Redesigning a minibinder for a Bdellovibrio regulatory protein

The surface this binder covers has two main parts: a patch of small hydrophobic side chains and methionine beside a strand, and a helical stretch where tyrosines lie among acidic and polar residues. Both belong to a conserved two-component system regulatory protein from Bdellovibrio, of which this sequence may be a single domain. All structures and binding effects here are model predictions, and experiments might show otherwise.

The target sequence is MEQHGKRLLLVEDDQGLREVLTEELQERGFQVKAYADMPSVAELSEIDWALLDLRVGSENGLELLKDLKTRHPQVKVVMMSGFGSVASAVKAMQLGAHNFIAKPVTVEMILRAFSDQAENMELPEEEISLARMEREYIDYVLQSSEGNITQAAKKLGLHRQSLQRKLRKNIPRK

The starting binder, 67 residues forming two helices joined by a loop, is LKEFEREAERAFKEFFETVKYLRENADKYSKHQRRIFRRVIRHQLRELRKMRRRLYRLLREERRRRQ

The two are predicted to dock like this:
Amino acid sequence: MEQHGKRLLLVEDDQGLREVLTEELQERGFQVKAYADMPSVAELSEIDWALLDLRVGSENGLELLKDLKTRHPQVKVVMMSGFGSVASAVKAMQLGAHNFIAKPVTVEMILRAFSDQAENMELPEEEISLARMEREYIDYVLQSSEGNITQAAKKLGLHRQSLQRKLRKNIPRK
Amino acid sequence: LKEFEREAERAFKEFFETVKYLRENADKYSKHQRRIFRRVIRHQLRELRKMRRRLYRLLREERRRRQ
């Protein structure tokens, strides 16, 4: 979705990516203010959208997110990360981020992230269920325990019989 | 090798505990937020699988050198 004249804050320490994104977003009609490091939020004027890297140099972009939402509660913030954990995404959403996307990014992905349409366009046919994720972790711990059920159960915080029962079940893909 | 193994174990443990927390606290989050979490979960699981494969490969190579 194109928003002519919207003021966009971009914080990205990679010069190449920052320049490409700035140029492409300006071509779409955004007024882009781009920074390679953490700007002073108190000195920022009106901002409609903010695109923040989770890592800016050695600093944590979540601190900037927190400051931005405190000073500019109406700003839409999208976090981007080259290596994003679920824990980081949870923290970002708790601090008021609008969306969280993984690098590499395109301008189309960015625009969809601000408009809440990115997930409809990027979802694979199969959605991984929590049961399947649990099984992946169990399999990892079991293999790192060299098949020792008792040791694996201890690492998982499960009774041995509970782990054996989980291993016998056929876990649905969804 | 031991440091990589510890990092992998920590990453898997953090991932599992976070997913468990989200299951137990799903009602604290909007439908939009839960959709984002599922997307990030899928992405991180792919990265953890890559880490696991690399770890298993390194462990097999170490066992061969000892023989």
């Amino acid at each position: 979705m194109e928003q002519h004249g919207k003021r966009l804050l971009l914080v990205e320490d990679d010069q190449g990516l920052r320049e490409v994104l700035t140029e492409e977003l300006q071509e779409r009609g955004f007024q882009v203010k781009a920074y390679a490091d953490m700007p002073s939020v108190a000195e920022l004027s009106e901002i409609d959208w903010a695109l923040l890297d989770l890592r800016v140099g050695s600093e944590n972009g979540l601190e900037l997110l927190k400051d931005l939402k405190t000073r500019h509660p109406q700003v839409k913030v999208v976090m981007m990360s080259g290596f994003g954990s679920v824990a980081s995404a949870v923290k970002a959403m708790q601090l008021g981020a609008h969306n969280f996307i993984a690098k590499p990014v395109t301008v189309e992905m960015i625009l969809r992230a601000f408009s809440d349409q990115a997930e409809n366009m990027e979802l694979p046919e199969e959605e991984i269920s929590l049961a399947r994720m649990e099984r992946e972790y169990i399999d990892y711990v079991l293999q790192s325990s060299e098949g020792n059920i008792t040791q694996a159960a201890k690492k998982l915080g499960l009774h041995r019989q509970s782990l054996q029962r989980k291993l016998r079940k056929n876990i649905p893909r969804k | 090798l031991k440091e990589f193994e510890r990092e992998a174990e920590r990453a898997f443990k953090e991932f599992f505990e976070t997913v468990k927390y989200l299951r137990e606290n799903a009602d604290k989050y909007s439908k939009h937020q839960r959709r984002i979490f599922r997307r990030v979960i899928r992405h991180q699981l792919r990265e953890l699988r890559k880490m696991r494969r690399r770890l298993y490969r390194l462990l097999r190579e170490e066992r061969r050198r000892r023989q």

Each variant is made from the working design, the best so far, and compared with it.

In the binder's second helix, Tyr56 lies against target Gln143 and hydrogen bonds to it. What happens when Tyr56Phe removes the hydroxyl? Predicted binding is improved, and the variant becomes the working design. Phe56 keeps contact with Gln143 and also meets target Tyr140, suggesting that ring packing is worth more here than the hydrogen bond. Elsewhere, binder Arg42 gains a salt bridge to target Glu125, while binder Val19 loses contact with target Met133.

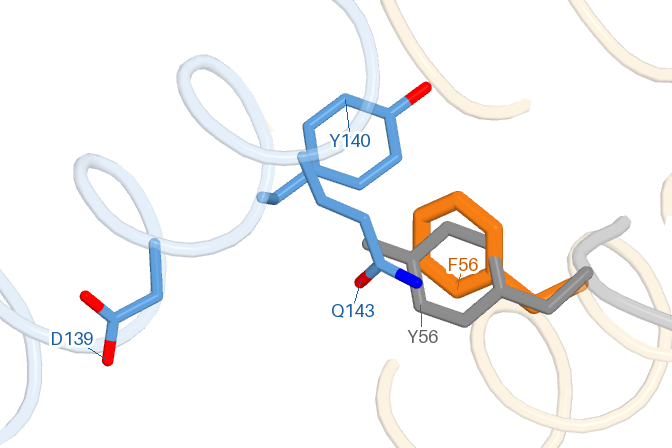
Tyr56Phe, with the old side chain in gray, the new one in orange, and target Asp139, Tyr140 and Gln143 in blue. The close-ups each come from a single predicted structure, whose polar contacts are dashed; the text counts only contacts that most of the models share.

Earlier in the same helix, binder Ile36 rests on target Met93 and Asn99. How does its isomer fare in Ile36Leu? Predicted binding is sharply reduced, and isoleucine stays. The variant cannot be placed reliably on the target, so there are no new contacts to interpret. Leucine branches farther from the backbone than isoleucine, and that shape may fit poorly here.

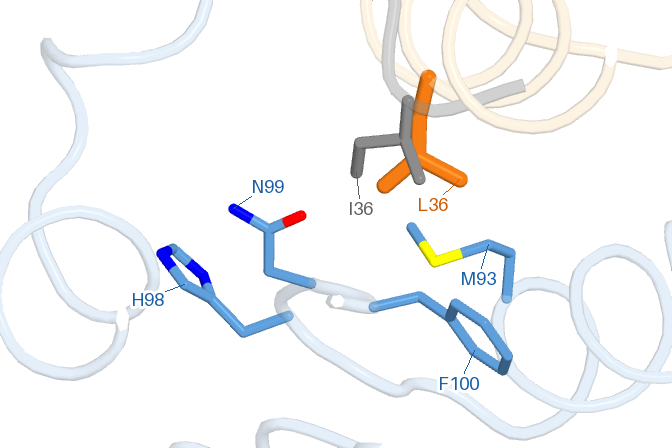
Ile36Leu beside target Met93, His98, Asn99 and Phe100.

Phe12, in the binder's first helix, touches target Tyr137. What does a larger ring do in Phe12Trp? The modelled interface improves, and the mutation is kept. Trp12 reaches target Glu136 and Tyr140 as well as Tyr137, so the broad indole probably covers this helix more fully. Binder Val19 also regains target Met133, and binder Arg23 trades contact with target Leu130 for a hydrogen bond to the backbone of target Ile128.

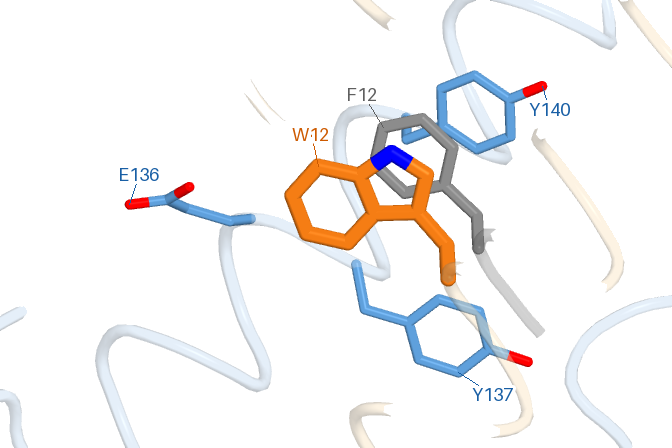
Phe12Trp with target Glu136, Tyr137 and Tyr140.

With Val19 of the first helix lying against target Met133, what follows from Val19Glu? The mutation is predicted to be strongly deleterious and is dropped. Glu19 still touches Met133, but a carboxylate against methionine likely gives up water without finding a polar partner. Nearby contacts go too: binder Lys13 leaves target Tyr137, binder Phe16 leaves target Leu130, and binder Arg23 falls back from its hydrogen bond to touching Leu130.

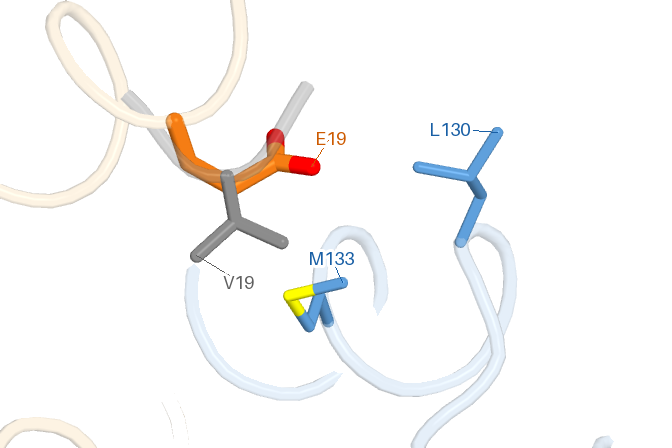
Val19Glu near target Leu130 and Met133.

Binder Trp12 spans target Glu136, Tyr137 and Tyr140, binder Gln33 in the second helix touches target Met93, and binder Phe56 meets target Tyr140 and Gln143. How does Trp12Phe/Gln33Glu/Phe56Tyr compare? It is inferior by the score, so the working design stands. Phe12 reaches only Tyr137, Glu33 stays on Met93, and Tyr56 hydrogen bonds to Gln143 and the Tyr140 backbone. Undoing two helpful mutations could explain the decline, leaving the effect of Gln33Glu unknown.

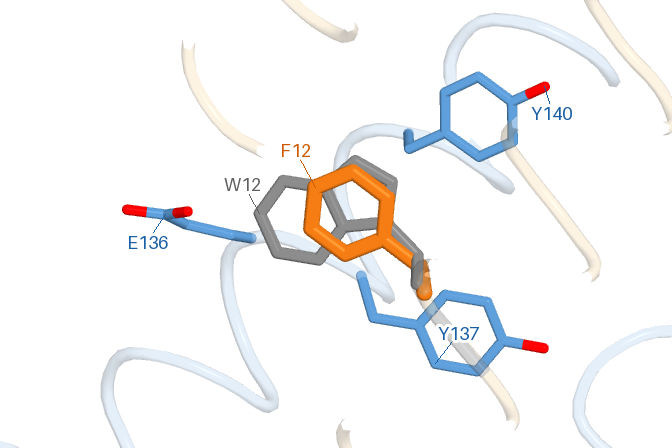
Trp12Phe alongside target Glu136, Tyr137 and Tyr140.

In the first helix, binder Glu9 contacts target Tyr140, shares a backbone hydrogen bond with it, and forms a salt bridge with target Lys155. What comes of shortening it with Glu9Asp? The change is predicted to be beneficial and is carried forward. Asp9 gives up the salt bridge but adds a side-chain hydrogen bond to Tyr140, while binder Arg52 loses its salt bridge to target Glu136. The shorter side chain may hold its carboxylate better for the tyrosine, and salt bridges exposed to water often contribute little.

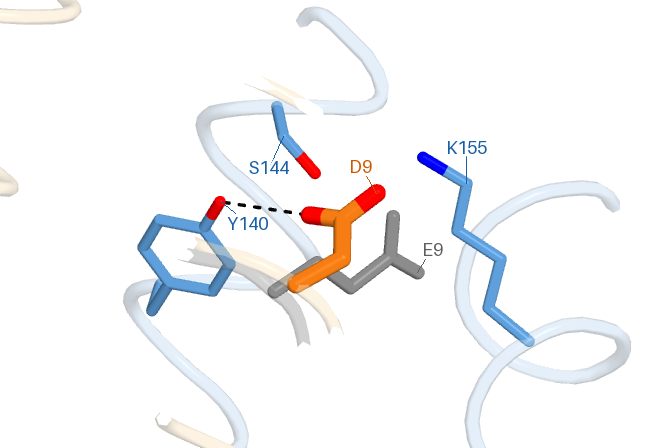
Glu9Asp with target Tyr140, Ser144 and Lys155.

Ala11, also in the binder's first helix, has no consistent contact with the target. Does the long, charged side chain of Ala11Arg make a difference? Predicted binding is essentially unchanged, and alanine is retained. Arg11 only grazes target Phe83, probably too lightly to matter, and binder His32 loses a hydrogen bond to target Glu119.

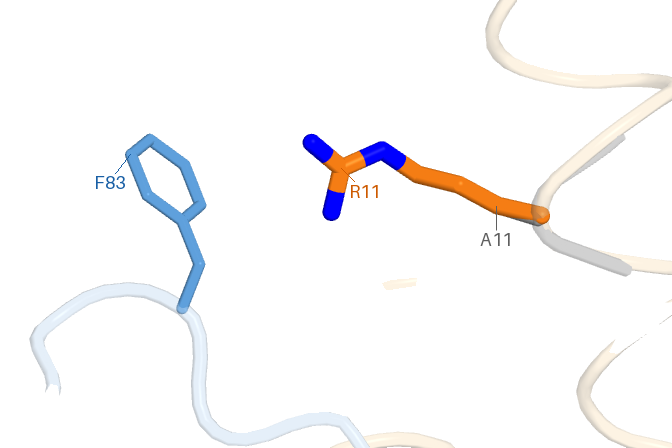
Ala11Arg and target Phe83.

Near the start of the binder, Glu5 brushes target Tyr140 and Ser144, and Ala8 sits against Tyr140. In its second helix, Ile36 contacts target Met93 and Asn99. What is the result of Glu5His/Ala8Val/Ile36Val? This variant is superior by the score and becomes the working design. His5 and binder Asp9 now hydrogen bond to Ser144, Val8 puts a larger hydrophobic group on Tyr140, and Val36 keeps only Met93. No single mutation can take the credit. Still, valine branches next to the backbone as isoleucine does, which may be why position 36 accommodates it but not leucine.

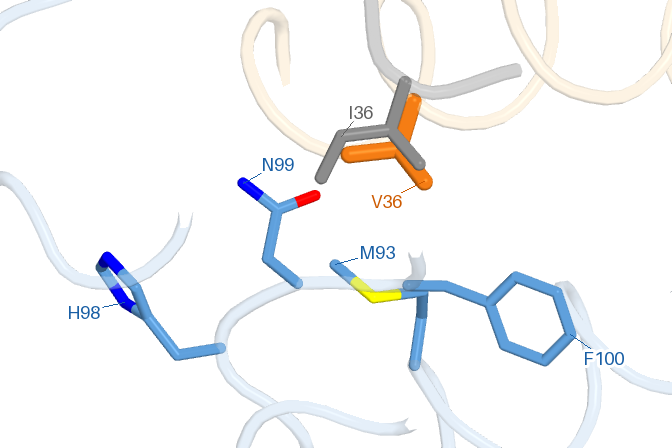
Ile36Val beside target Met93, His98, Asn99 and Phe100.

Lys13 of the binder's first helix lies along target Tyr137. What if Lys13Arg exchanges one positive side chain for another? The swap is predicted to be neutral and is not kept. Arg13 touches the same tyrosine and no other contacts change, so either long side chain seems able to do the job.

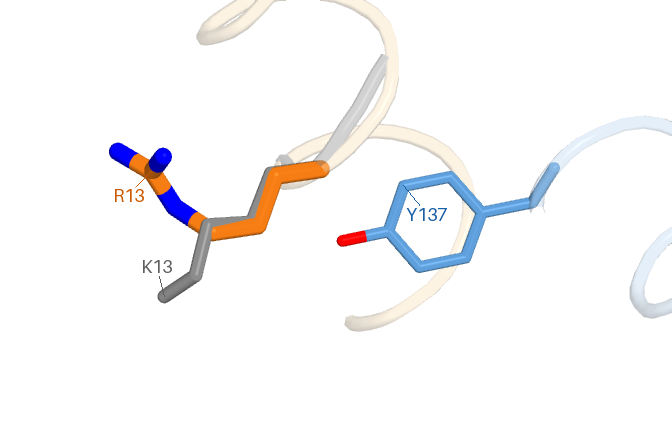
Lys13Arg next to target Tyr137.

From the second helix, binder Arg52 contacts target Asp139 and Tyr140 and hydrogen bonds to target Gln143. How does a hydrophobic replacement, Arg52Leu, behave? The modelled interface deteriorates, and arginine remains. Leu52 holds only Tyr140. Binder His5 and Asp9 also lose their hydrogen bonds to target Ser144, and Asp9 its backbone bond with Tyr140. Arginine probably suits this site because its stem can lie against the ring while its charged tip reaches polar, acidic surroundings.

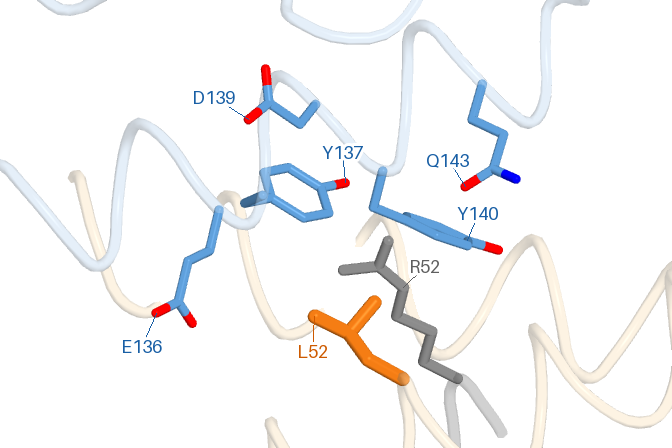
Arg52Leu with target Glu136, Tyr137, Asp139, Tyr140 and Gln143.

Val40, in the binder's second helix, sits on target Val86 and Ala89. What does trimming it with Val40Ala do? Predicted binding stays about the same, and the working design keeps valine. Ala40 touches only Val86, and binder Tyr29 loses its hydrogen bond to target Gln94. Meanwhile binder Arg39 gains a salt bridge to target Glu122 and binder Arg23 meets target Glu127, which may offset the losses.

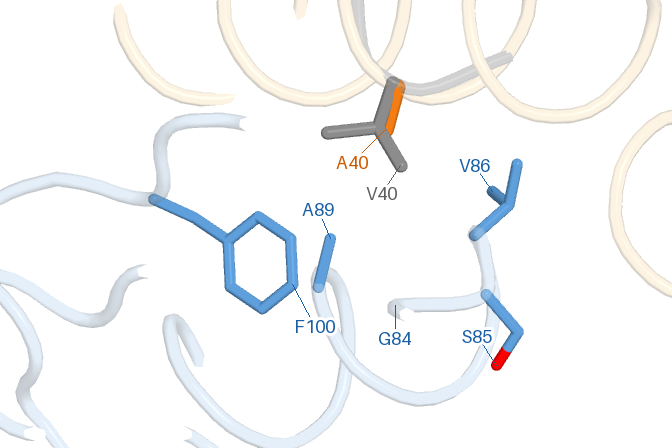
Val40Ala among target Gly84, Ser85, Val86, Ala89 and Phe100.

Tyr29, in the binder's loop, hydrogen bonds to target Gln94. In the second helix, binder Phe37 covers target Val90 and Met93, while binder Leu45 only skims target Met133 and Glu136. Where does Tyr29Leu/Phe37Ile/Leu45Phe lead? Predicted binding is reduced, and the variant is set aside. Leu29 has no lasting contact and Ile37 loses Met93, although Phe45 settles against target Ile128, Met133 and Glu136, and binder His32 and Gln33 gain hydrogen bonds. The losses at 29 and 37 may outweigh these gains, but the three effects cannot be separated.

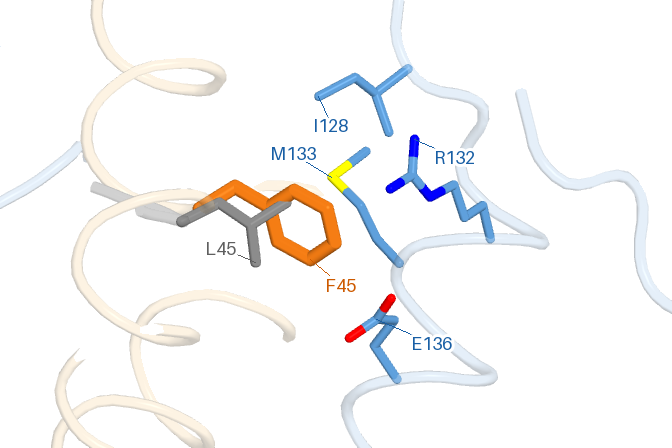
Leu45Phe with target Ile128, Arg132, Met133 and Glu136.

In the second helix, binder Gln44 lies against target Ser85 and Val86 and hydrogen bonds to the Val86 backbone, whereas binder Ala11 and Glu47 make no regular contact. What about Ala11Arg/Gln44Asn/Glu47Gln? The combination is roughly level by the score and is not adopted. Asn44 keeps the packing and bonds to the backbone of target Gly84 instead, Arg11 grazes target Phe83, and Gln47 finds no partner. Binder Glu14 and Tyr29 let go of target Ala87 and Gln94, respectively. The shorter amide at 44 appears able to fill a similar role.

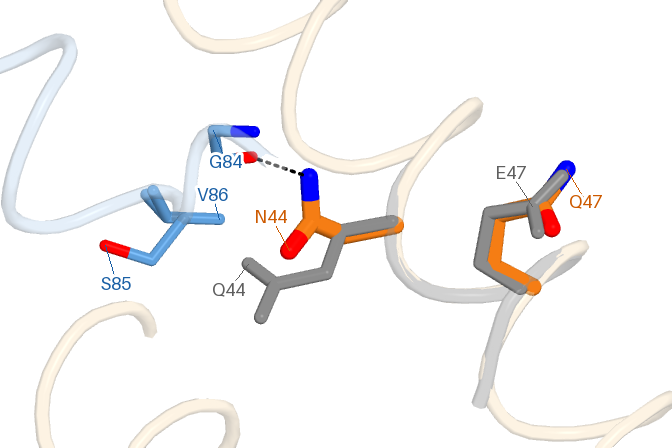
Gln44Asn/Glu47Gln with target Gly84, Ser85 and Val86.

Glu14 of the binder's first helix touches target Ala87. Does Glu14Val, which removes the charge, alter the picture? The mutation is predicted to be neutral, so glutamate stays. Val14 hardly reaches Ala87, and binder Arg23 picks up target Glu127. Valine may simply be too short to make use of its hydrophobicity here.

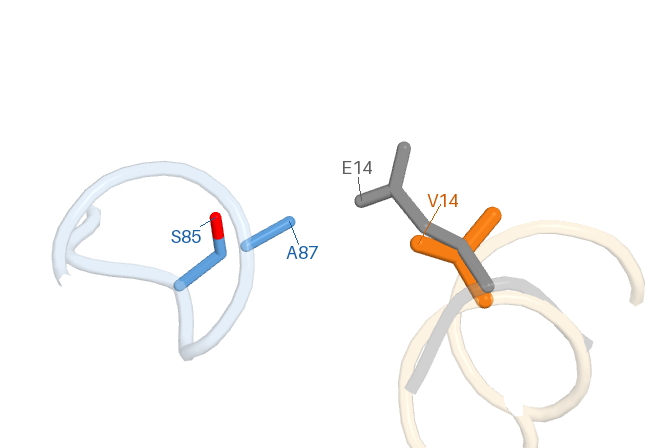
Glu14Val near target Ser85 and Ala87.

Binder Val40 contacts target Val86 and Ala89, binder Gln44 engages target Ser85 and Val86, and Leu59, late in the binder's second helix, has no stable partner. How does Val40Ala/Gln44Asn/Leu59Met turn out? Predicted binding is about unchanged, and the variant is not kept. Ala40 touches only Val86, Asn44 retains Ser85 and the Val86 backbone bond, and Met59 reaches target Ser144 and Glu146. Binder Asp9 gains a salt bridge to target Lys155, but hydrogen bonds vanish from binder His5 and Asp9 to Ser144, and from binder Arg39 to target Phe100. Gains and losses plausibly cancel.

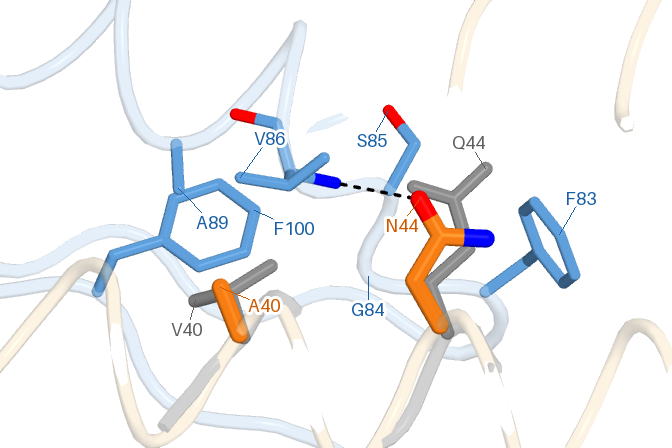
Val40Ala/Gln44Asn with target Phe83, Gly84, Ser85, Val86, Ala89 and Phe100.

The best design overall carries Glu5His/Ala8Val/Glu9Asp/Phe12Trp/Ile36Val/Tyr56Phe. Its predicted binding is greatly improved over the start, and its interface is modelled with confidence.

Its sequence is LKEFHREVDRAWKEFFETVKYLRENADKYSKHQRRVFRRVIRHQLRELRKMRRRLFRLLREERRRRQ

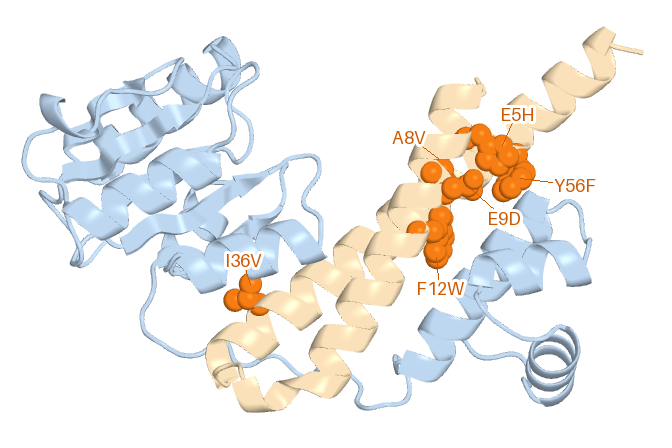
The whole final complex, with the target in pale blue, the binder in pale orange, and side chains that differ from the start as orange spheres.

The predictions favor a binder that surrounds target Tyr140 and its helical neighbors. That means tryptophan at binder position 12 and phenylalanine at 56, with Val8 and Leu55 adding hydrophobic contact. Polar binder residues complete the site: a short acid at 9, arginine at 52, and His5, though its separate value is untested. Along the same target helix, Met133 is covered by binder Phe15, Phe16, Val19 and Ile41.

On the patch formed by target Val86, Val90 and Met93, the predictions favor valine or isoleucine at binder position 36 and, less certainly, keeping Tyr29 and Phe37. A small hydrophobic residue serves at 40, and an amide that reaches the target backbone at 44. The substitutions tried at 11, 13 and 14 make little difference. The changes to avoid are leucine at 52 and, above all, glutamate at 19 and leucine at 36.